# Paired substitutions in an antibody against a Ras-associating domain

The target was a Ras-associating domain-containing protein from Ecdysozoa, possibly a single domain of it. Its site combined a largely helical stretch with neighbouring strands and loops.

Target sequence: MELKVYVDNLPRLISGINRRTTCQEVIYALAHATGKTGRFVLVEKWRTSERSLAPHDKPLELLLKWGEYAQDVQFVLRCLGEHRAPSRASDETNDVPGAGGSAF

Starting antibody Fv: VH: QVQLVQSGGEVKKPGASVKVSCKASGYTSTNYAISWVRQAPGQGLEWMGWIYVAYGISNYEQKFQGRVTMTTDTSTGTAYMELRSLTSDDTAVYYCARRIIERTSPDEDTMTVVWGQGTTVTVSS VL: DIQLTQSPDSLAVSLGERATINCKSSQSLYDSRIKKEVLAWYQQKPGQPPKLLIYWASNRASGVPDRFSGSGSGTDFTLTISSLQAEDVAVYYCQQNAGVTSTFGGGTKVDIK

Computed backbone of the complex, before any changes:
């Protein structure tokens, strides 16, 4: 099974995925394949709407939850930087999550 | 232009299985979902499940869990719904359907829904 | 599972008068991913597949007359036919796609009084 993820606006295909594959595993595969270092998050985009995904989210389960809207869903790898905390505001107060990406 | 063409009607005995096909034409991508909906005579619409064609992953309505299997053949653009252990309560018209969302202007999306013509399944002894 | 309850089960309305159909869901239908109320309305005539009238609670589908309008948010939704025409005699269904599964309302039969 192949999942499409955009890295620097270019599509990349990740093979060997299944329904239990996590965002963290996808990020590790992409970081290895592209040689990128730093902290990363996967972003789920539909049209102009975006949200950052948690490391334990499962991309194929998310597509299933999208239902009939899934055809316009894109996954994007975003760099949060090679240094510490993500740039999200204080609304992440009891959060895993505005910075929910995996570090490399 | 997307069309959904379903297989012909079937007559089945209780305890048998039925497999209904739904072929998409006028579209080359597998990046979409197909829903299955049935309607017993004189009754309302009943959603059975859907399948995301590209990955072959699906969700089923609880009442059909264990009796239904939805599959795809991406080489032909065909979706299948198989319903097992049929009873007379499964007599219905079975539809496949697909939502299409298109950007019609820079800030506007519109939706259409394409329905198959329906497949009548009759379960009688 | 998200349940939809339509009311009334049937109604009769004089030609040219307003018809109002309600759909109530057991949970909010707002989907923050798409920022829409994920509720659709369909018209179905005998022997035909359903026809989409309204999507995302209030958007009229292409080719649907402007006498059809949808409104509501959260759990309470309404389909209004502002001036009933003879060709509007049909069964009307709401459908939600906000959950991991979809559901239809039980339907509302609309007749001319």
């Amino acid at each position: 099974m192949e999942l499409k993820v955009y890295v620097d606006n270019l599509p990349r295909l990740i093979s060997g995925i299944n329904r239990r594959t996590t965002c963290q595993e996808v990020i590790y595969a992409l970081a290895h394949a592209t040689g990128k270092t730093g902290r990363f998050v996967l972003v789920e985009k539909w049209r102009t709407s975006e949200r950052s995904l948690a490391p334990h989210d499962k991309p194929l389960e998310l597509l299933l939850k999208w239902g009939e809207y899934a055809q316009d869903v894109q996954f994007v790898l975003r760099c949060l930087g090679e240094h510490r905390a993500p740039s999200r505001a204080s609304d992440e107060t009891n959060d895993v999550p505005g910075a929910g990406g995996s570090a490399f | 232009q997307v069309q959904l063409v379903q297989s012909g009607g079937e007559v089945k005995k209780p305890g048998a299985s039925v497999k209904v096909s739904c072929k998409a034409s006028g579209y080359t991508s597998t990046n979409y979902a197909i829903s299955w909906v049935r309607q017993a005579p004189g009754q309302g619409l009943e959603w059975m499940g859907w399948i995301y064609v590209a990955y072959g992953i699906s969700n089923y309505e609880q009442k059909f869990q264990g009796r239904v299997t939805m599959t795809t053949d991406t080489s032909t653009g065909t979706a299948y719904m198989e319903l097992r252990s049929l009873t007379s309560d499964d007599t219905a018209v079975y539809y496949c359907a697909r939502r299409i969302i298109e950007r019609t202007s820079p800030d506007e999306d519109t939706m259409t829904v394409v329905w198959g013509q329906g497949t009548t399944v009759t379960v009688s002894s | 599972d998200i349940q939809l309850t339509q009311s009334p089960d049937s109604l009769a309305v004089s030609l040219g008068e307003r018809a109002t159909i309600n759909c109530k869901s057991s949970q909010s239908l707002y989907d923050s991913r798409i920022k829409k109320e994920v509720l659709a309305w369909y018209q179905q005539k005998p022997g035909q597949p359903p026809k989409l009238l309204i999507y995302w609670a209030s958007n009229r589908a292409s080719g649907v007359p402007d006498r059809f309008s949808g409104s509501g948010s959260g759990t309470d939704f309404t389909l209004t036919i502002s001036s009933l025409q003879a060709e509007d005699v049909a069964v009307y269904y709401c459908q939600q796609n906000a959950g991991v599964t979809s559901t239809f309302g039980g339907g509302t039969k609309v007749d001319i009084k």

Residues are numbered sequentially along each chain. The prefixes H: and L: mark the antibody's heavy and light chains, and target residues have none. All structures and binding effects, however credible, were computed rather than measured. Each step applied two substitutions to the current lead, initially the starting antibody, so their individual effects were not separated.

## Step 1: H:serine 35 to glycine, H:tyrosine 52 to tryptophan

Predicted affinity went down. H:Ser35 in CDR-H1 had hydrogen-bonded to Glu68, while H:Tyr52 in CDR-H2 had rested on Leu63 and Ala70. Glycine lacks the hydroxyl and tryptophan needs more room, but the variant could not be placed reliably, leaving the cause uncertain.

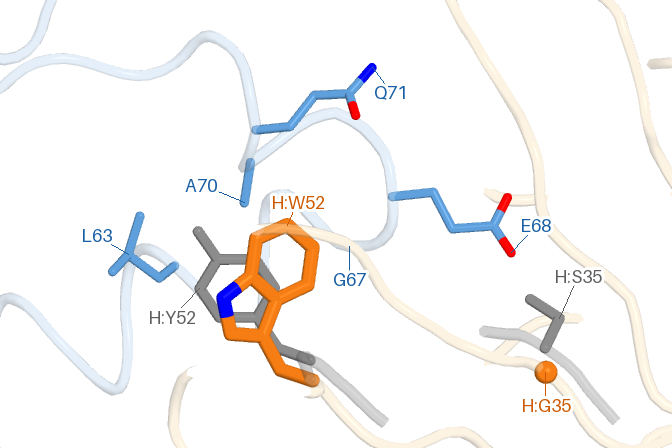
H:serine 35 to glycine and H:tyrosine 52 to tryptophan near Leu63, Glu68 and Ala70, with old side chains gray, new ones orange and target residues blue. In every panel, a dashed line is a polar contact in that particular model; a bond that most other predictions lack is treated as absent in the text.

## Step 2: L:arginine 33 to lysine, L:isoleucine 34 to proline

These CDR-L1 substitutions were expected to lower affinity. L:Lys33 still touched Trp66, but lost hydrogen bonds to Ser49 and the Lys65 backbone and approached the similarly charged Arg51. L:Pro34 retained Trp46 and Trp66 but lost Tyr69, and its ring may have constrained the loop.

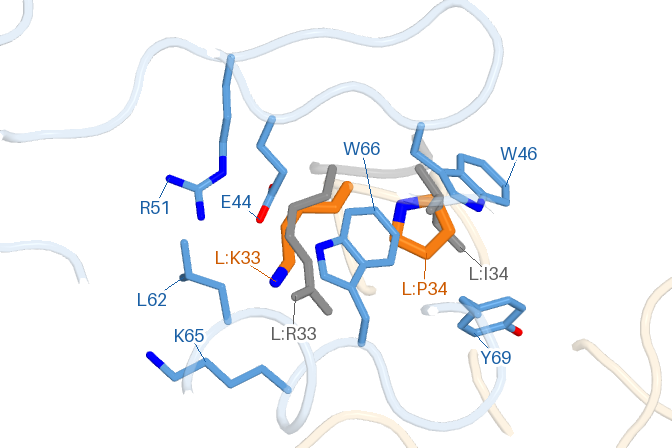
L:arginine 33 to lysine and L:isoleucine 34 to proline near Trp46, Arg51, Trp66 and Tyr69.

## Step 3: H:tyrosine 32 to glycine, L:isoleucine 34 to tryptophan

With this pair applied, modelled binding weakened. H:Gly32 grazed Gln71 as tyrosine had, and L:Trp34 met the same three aromatic residues as isoleucine. The contacts did not explain the decline.

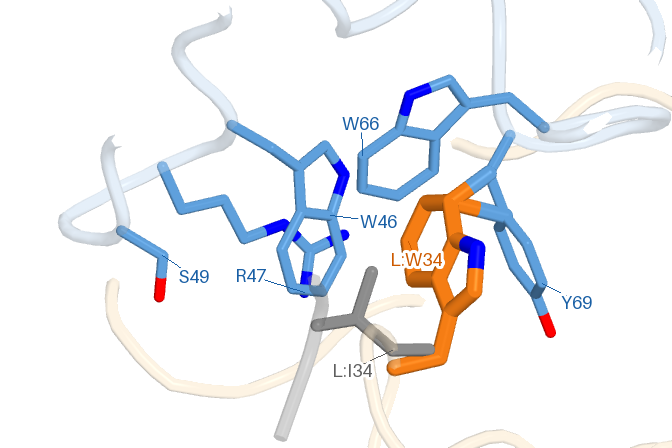
L:isoleucine 34 to tryptophan beside Trp46, Trp66 and Tyr69.

## Step 4: H:tyrosine 55 to arginine, H:arginine 99 to lysine

The affinity prediction fell. In CDR-H2, H:Arg55 preserved a hydrogen bond to the Glu2 backbone and contact with Leu63, but surrendered tyrosine's packing against Met1, Glu2 and Leu60. In CDR-H3, H:Lys99 kept the Glu68 salt bridge and added a backbone hydrogen bond to Gln71. The reduced nonpolar coverage seemed the likelier cost.

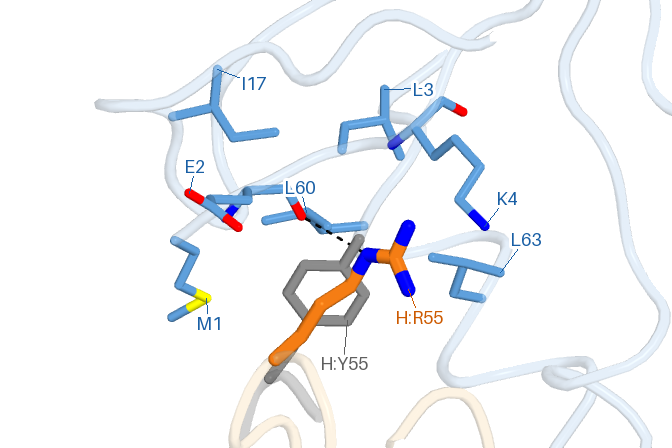
H:tyrosine 55 to arginine near Met1, Glu2, Leu60 and Leu63.

## Step 5: H:arginine 103 to tyrosine, L:arginine 33 to glutamine

This pair was expected to leave affinity roughly intact. H:Tyr103 in CDR-H3 lay against Arg47, removing a close approach of positive charges. L:Gln33 exchanged the Lys65 backbone hydrogen bond for one to Glu44, retaining Ser49 and Trp66. Gains and losses may have balanced, and the starting antibody remained the current lead.

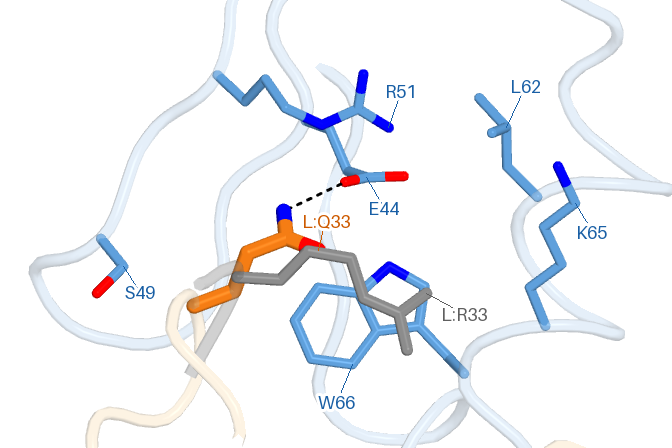
L:arginine 33 to glutamine near Glu44, Ser49, Lys65 and Trp66.

## Step 6: H:isoleucine 101 to serine, L:valine 100 to threonine

Under these substitutions, predicted binding strengthened, and both were carried forward. H:Ser101 only brushed Arg47 and Asp72, giving up isoleucine's backbone hydrogen bond to Arg47 and packing against Arg47 and Tyr69. L:Thr100 in CDR-L3 settled against Lys65, which valine had scarcely reached. H:Ile57 also gained Arg19, and H:Asn59 bonded to the Leu64 backbone. Polar side chains may have suited these charged surroundings better.

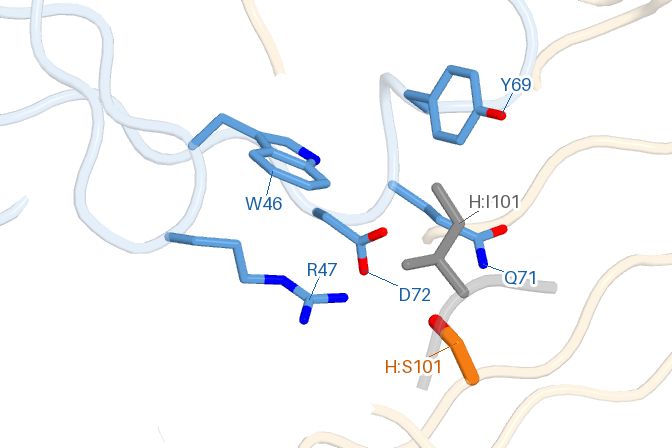
H:isoleucine 101 to serine near Arg47, Tyr69 and Asp72.

## Step 7: H:isoleucine 57 to tyrosine, L:isoleucine 34 to leucine

Computed affinity dropped sharply. H:Tyr57 in CDR-H2 added Met1 to its contacts with Arg19, Leu60 and Leu64, while L:Leu34 kept its aromatic partners. However, H:Trp50 and H:Asn59 both lost their hold on Leu64, suggesting that the larger ring disturbed its neighbours.

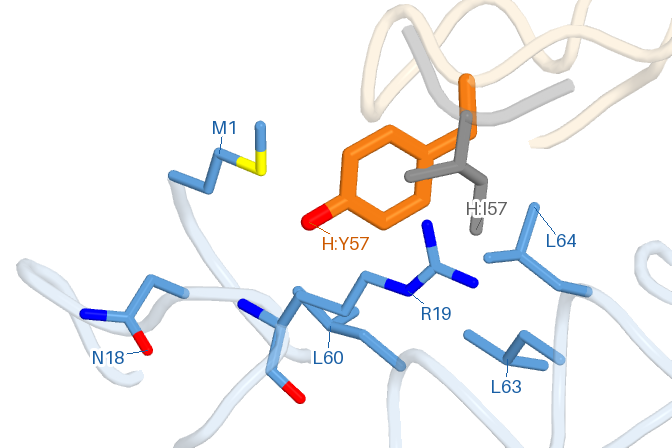
H:isoleucine 57 to tyrosine near Met1, Arg19, Leu60 and Leu64.

## Step 8: H:serine 35 to tyrosine, L:arginine 33 to asparagine

The pair was expected to reduce affinity greatly. H:Tyr35 lost serine's hydrogen bond to Glu68 and found no stable partner, while H:Trp50 also lost Glu68. The shorter L:Asn33 touched Trp66 but bonded to neither Ser49 nor Lys65. Tyrosine was probably too bulky to position its hydroxyl as serine had.

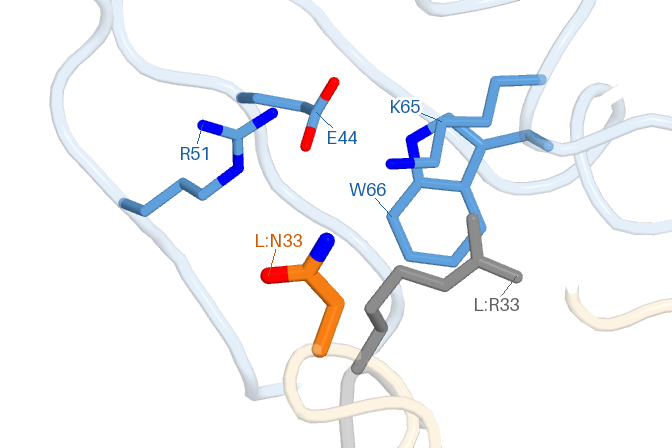
L:arginine 33 to asparagine near Lys65 and Trp66.

## Step 9: H:arginine 99 to threonine, L:lysine 35 to serine

Once these were introduced, modelled binding weakened. H:Thr99 hydrogen-bonded to Glu68 but lacked arginine's salt bridge and its contacts with Tyr69 and Gln71. L:Ser35 lost only a marginal contact with Ser49, so the lost reach and charge of H:Arg99 probably mattered more.

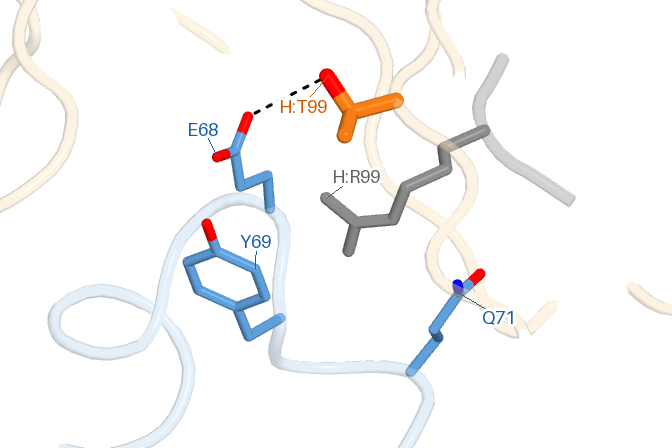
H:arginine 99 to threonine beside Glu68, Tyr69 and Gln71.

## Step 10: H:asparagine 31 to leucine, L:arginine 33 to lysine

Predicted affinity rose markedly, and this variant became the current lead. H:Leu31 in CDR-H1 traded a hydrogen bond to the Gln71 backbone for contact with Lys4, plausibly along its aliphatic portion. L:Lys33 retained Ser49 and Trp66 but lost the Lys65 bond. Framework residue H:Trp47 gained a hydrogen bond to Glu68, and L:Trp56 packed against Tyr69. Lysine had also appeared in step 2, suggesting that proline caused that decline or that lysine's effect depended on context.

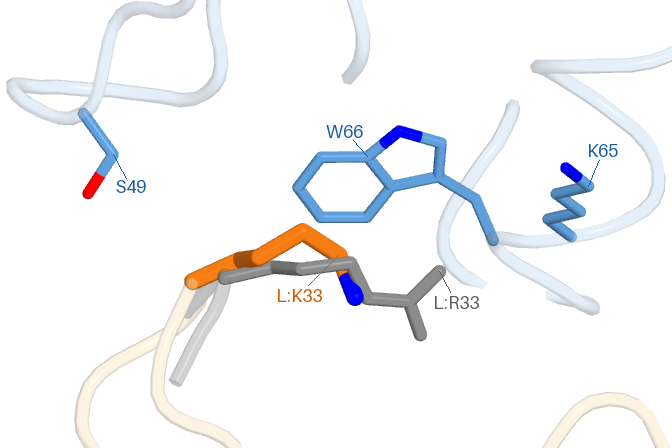
L:arginine 33 to lysine near Ser49, Lys65 and Trp66.

## Step 11: H:alanine 33 to valine, L:lysine 36 to arginine

These substitutions were expected to raise affinity and were both retained. H:Val33 kept its backbone hydrogen bond to Gln71 and added packing against Glu68, perhaps filling spare space. L:Arg36 just reached Trp46, where lysine had made no lasting contact. L:Asn97 bonded to Glu68 and H:Asp107 met Thr48, although H:Trp50 lost Ala70 and L:Lys33 lost its Ser49 bond.

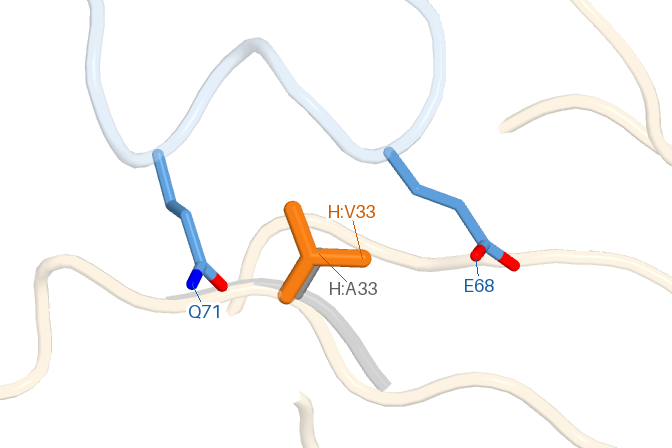
H:alanine 33 to valine beside Glu68 and Gln71.

## Step 12: H:tyrosine 52 to valine, L:valine 38 to glycine

With both side chains shortened, computed binding weakened substantially. H:Tyr52 had spanned Leu63, Ala70 and Gln71, whereas valine merely grazed Ala70, and L:Gly38 lost Tyr69. Hydrogen bonds from H:Ser35 and H:Trp47 to Glu68 also disappeared, suggesting that this packing supported the polar network.

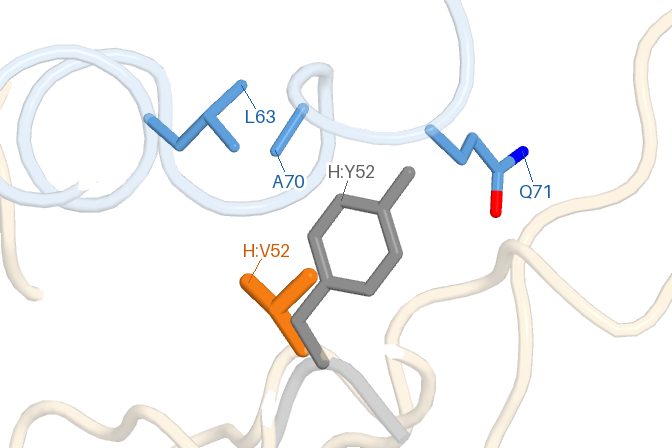
H:tyrosine 52 to valine near Leu63, Ala70 and Gln71.

## Step 13: H:tyrosine 32 to histidine, H:tyrosine 52 to leucine

The affinity prediction fell steeply. H:His32 remained peripheral to Gln71, while H:Leu52 reached only Leu63. H:Leu31 and H:Tyr55 lost their Lys4 contacts, and H:Trp47 lost its Glu68 bond. As in step 12, an aliphatic side chain appeared unable to replace the ring at H:52.

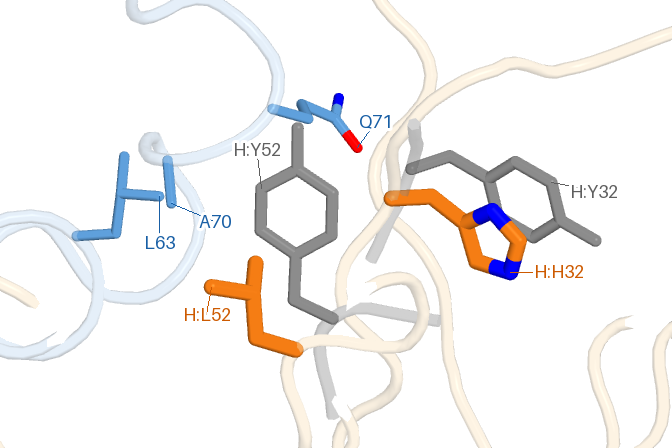
H:tyrosine 32 to histidine and H:tyrosine 52 to leucine near Leu63, Ala70 and Gln71.

## Step 14: H:tyrosine 55 to leucine, H:aspartate 109 to phenylalanine

This pair was expected to lower affinity. H:Leu55 kept Met1 and Leu60 but lost Leu3, Leu63 and the hydrogen bond to the Lys4 backbone. H:Phe109 in CDR-H3 replaced a salt bridge to Arg47 with packing. Both substitutions removed a polar interaction, and either could have been responsible.

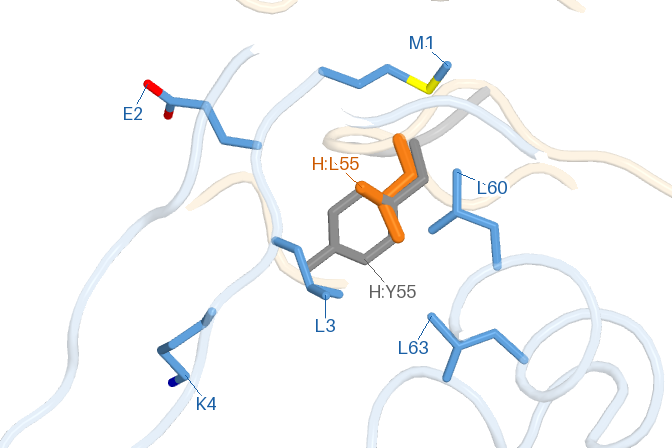
H:tyrosine 55 to leucine near Met1, Leu3, Lys4, Leu60 and Leu63.

## Step 15: H:tryptophan 50 to asparagine, H:tyrosine 55 to isoleucine

After these CDR-H2 substitutions, modelled binding was far weaker. H:Trp50 had covered Leu64, Gly67 and Glu68, but asparagine only skimmed the last two. H:Ile55 retained just Leu60. H:Tyr52 gained contacts with Leu64, evidently too little to replace two aromatic surfaces.

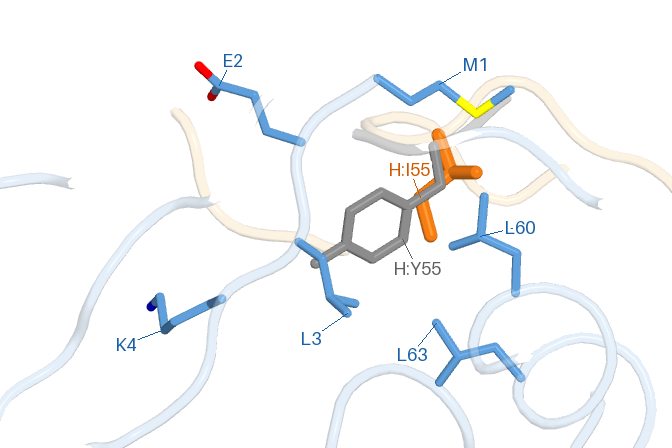
H:tyrosine 55 to isoleucine near Met1, Leu3, Leu60 and Leu63.

## Step 16: H:serine 35 to glycine, H:arginine 99 to leucine

Predicted affinity declined. H:Gly35 lost the Glu68 hydrogen bond, as did H:Trp47. H:Leu99 preserved contacts with Tyr69 and Gln71, but lost arginine's bond to the Glu68 backbone and its salt bridge, by then with Asp72. The two acidic residues were probably left with too few polar partners.

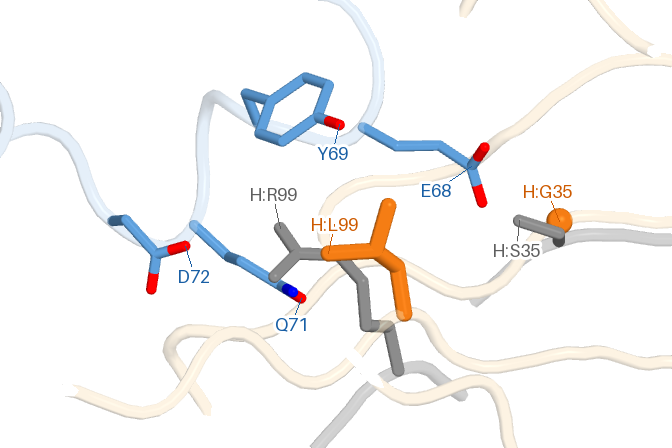
H:serine 35 to glycine and H:arginine 99 to leucine near Glu68, Tyr69, Gln71 and Asp72.

## The resulting design and the target's preferences

The best design came from step 11, carrying H:Leu31, H:Val33, H:Ser101, L:Lys33, L:Arg36 and L:Thr100. Its predicted binding was much stronger than the starting antibody's, and its interface was modelled with confidence.

Final sequences: VH: QVQLVQSGGEVKKPGASVKVSCKASGYTSTLYVISWVRQAPGQGLEWMGWIYVAYGISNYEQKFQGRVTMTTDTSTGTAYMELRSLTSDDTAVYYCARRISERTSPDEDTMTVVWGQGTTVTVSS VL: DIQLTQSPDSLAVSLGERATINCKSSQSLYDSKIKREVLAWYQQKPGQPPKLLIYWASNRASGVPDRFSGSGSGTDFTLTISSLQAEDVAVYYCQQNAGTTSTFGGGTKVDIK

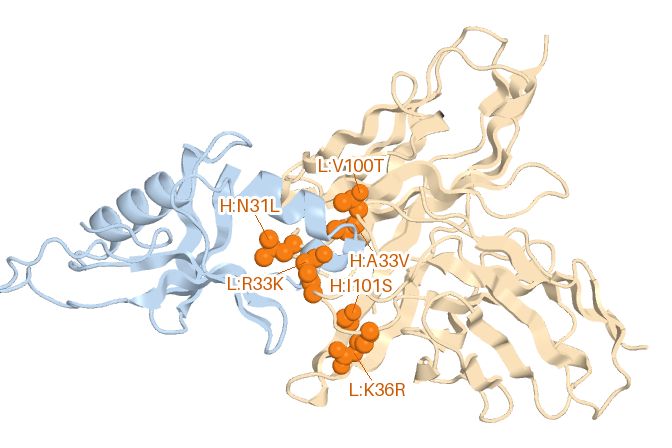
The whole final complex, with the target pale blue, the antibody pale orange and side chains differing from the start as orange spheres.

Although every comparison involved paired substitutions, the predictions favored broad aromatic coverage by H:Trp50, H:Tyr52 and H:Tyr55, with H:Ile57 alongside, over the surface around Met1, Leu60, Leu63, Leu64 and Ala70. They likewise favored the branched L:Ile34 and L:Val38, together with L:Trp56, against the aromatic patch of Trp46, Trp66 and Tyr69.

Among the polar contacts, the predictions favored hydrogen-bond donors around Glu68, namely the small H:Ser35 with H:Trp47 and L:Asn97. A long, positive H:Arg99 suited Glu68 and Asp72, and an acidic H:Asp109 complemented Arg47. Gains accompanied modest nonpolar side chains at H:31 and H:33 and small polar ones at H:101 and L:100. The predictions argued against replacing the CDR-H2 aromatics, adding bulk at H:35 or H:57, altering L:Ile34, or removing polar partners from the target's charged residues.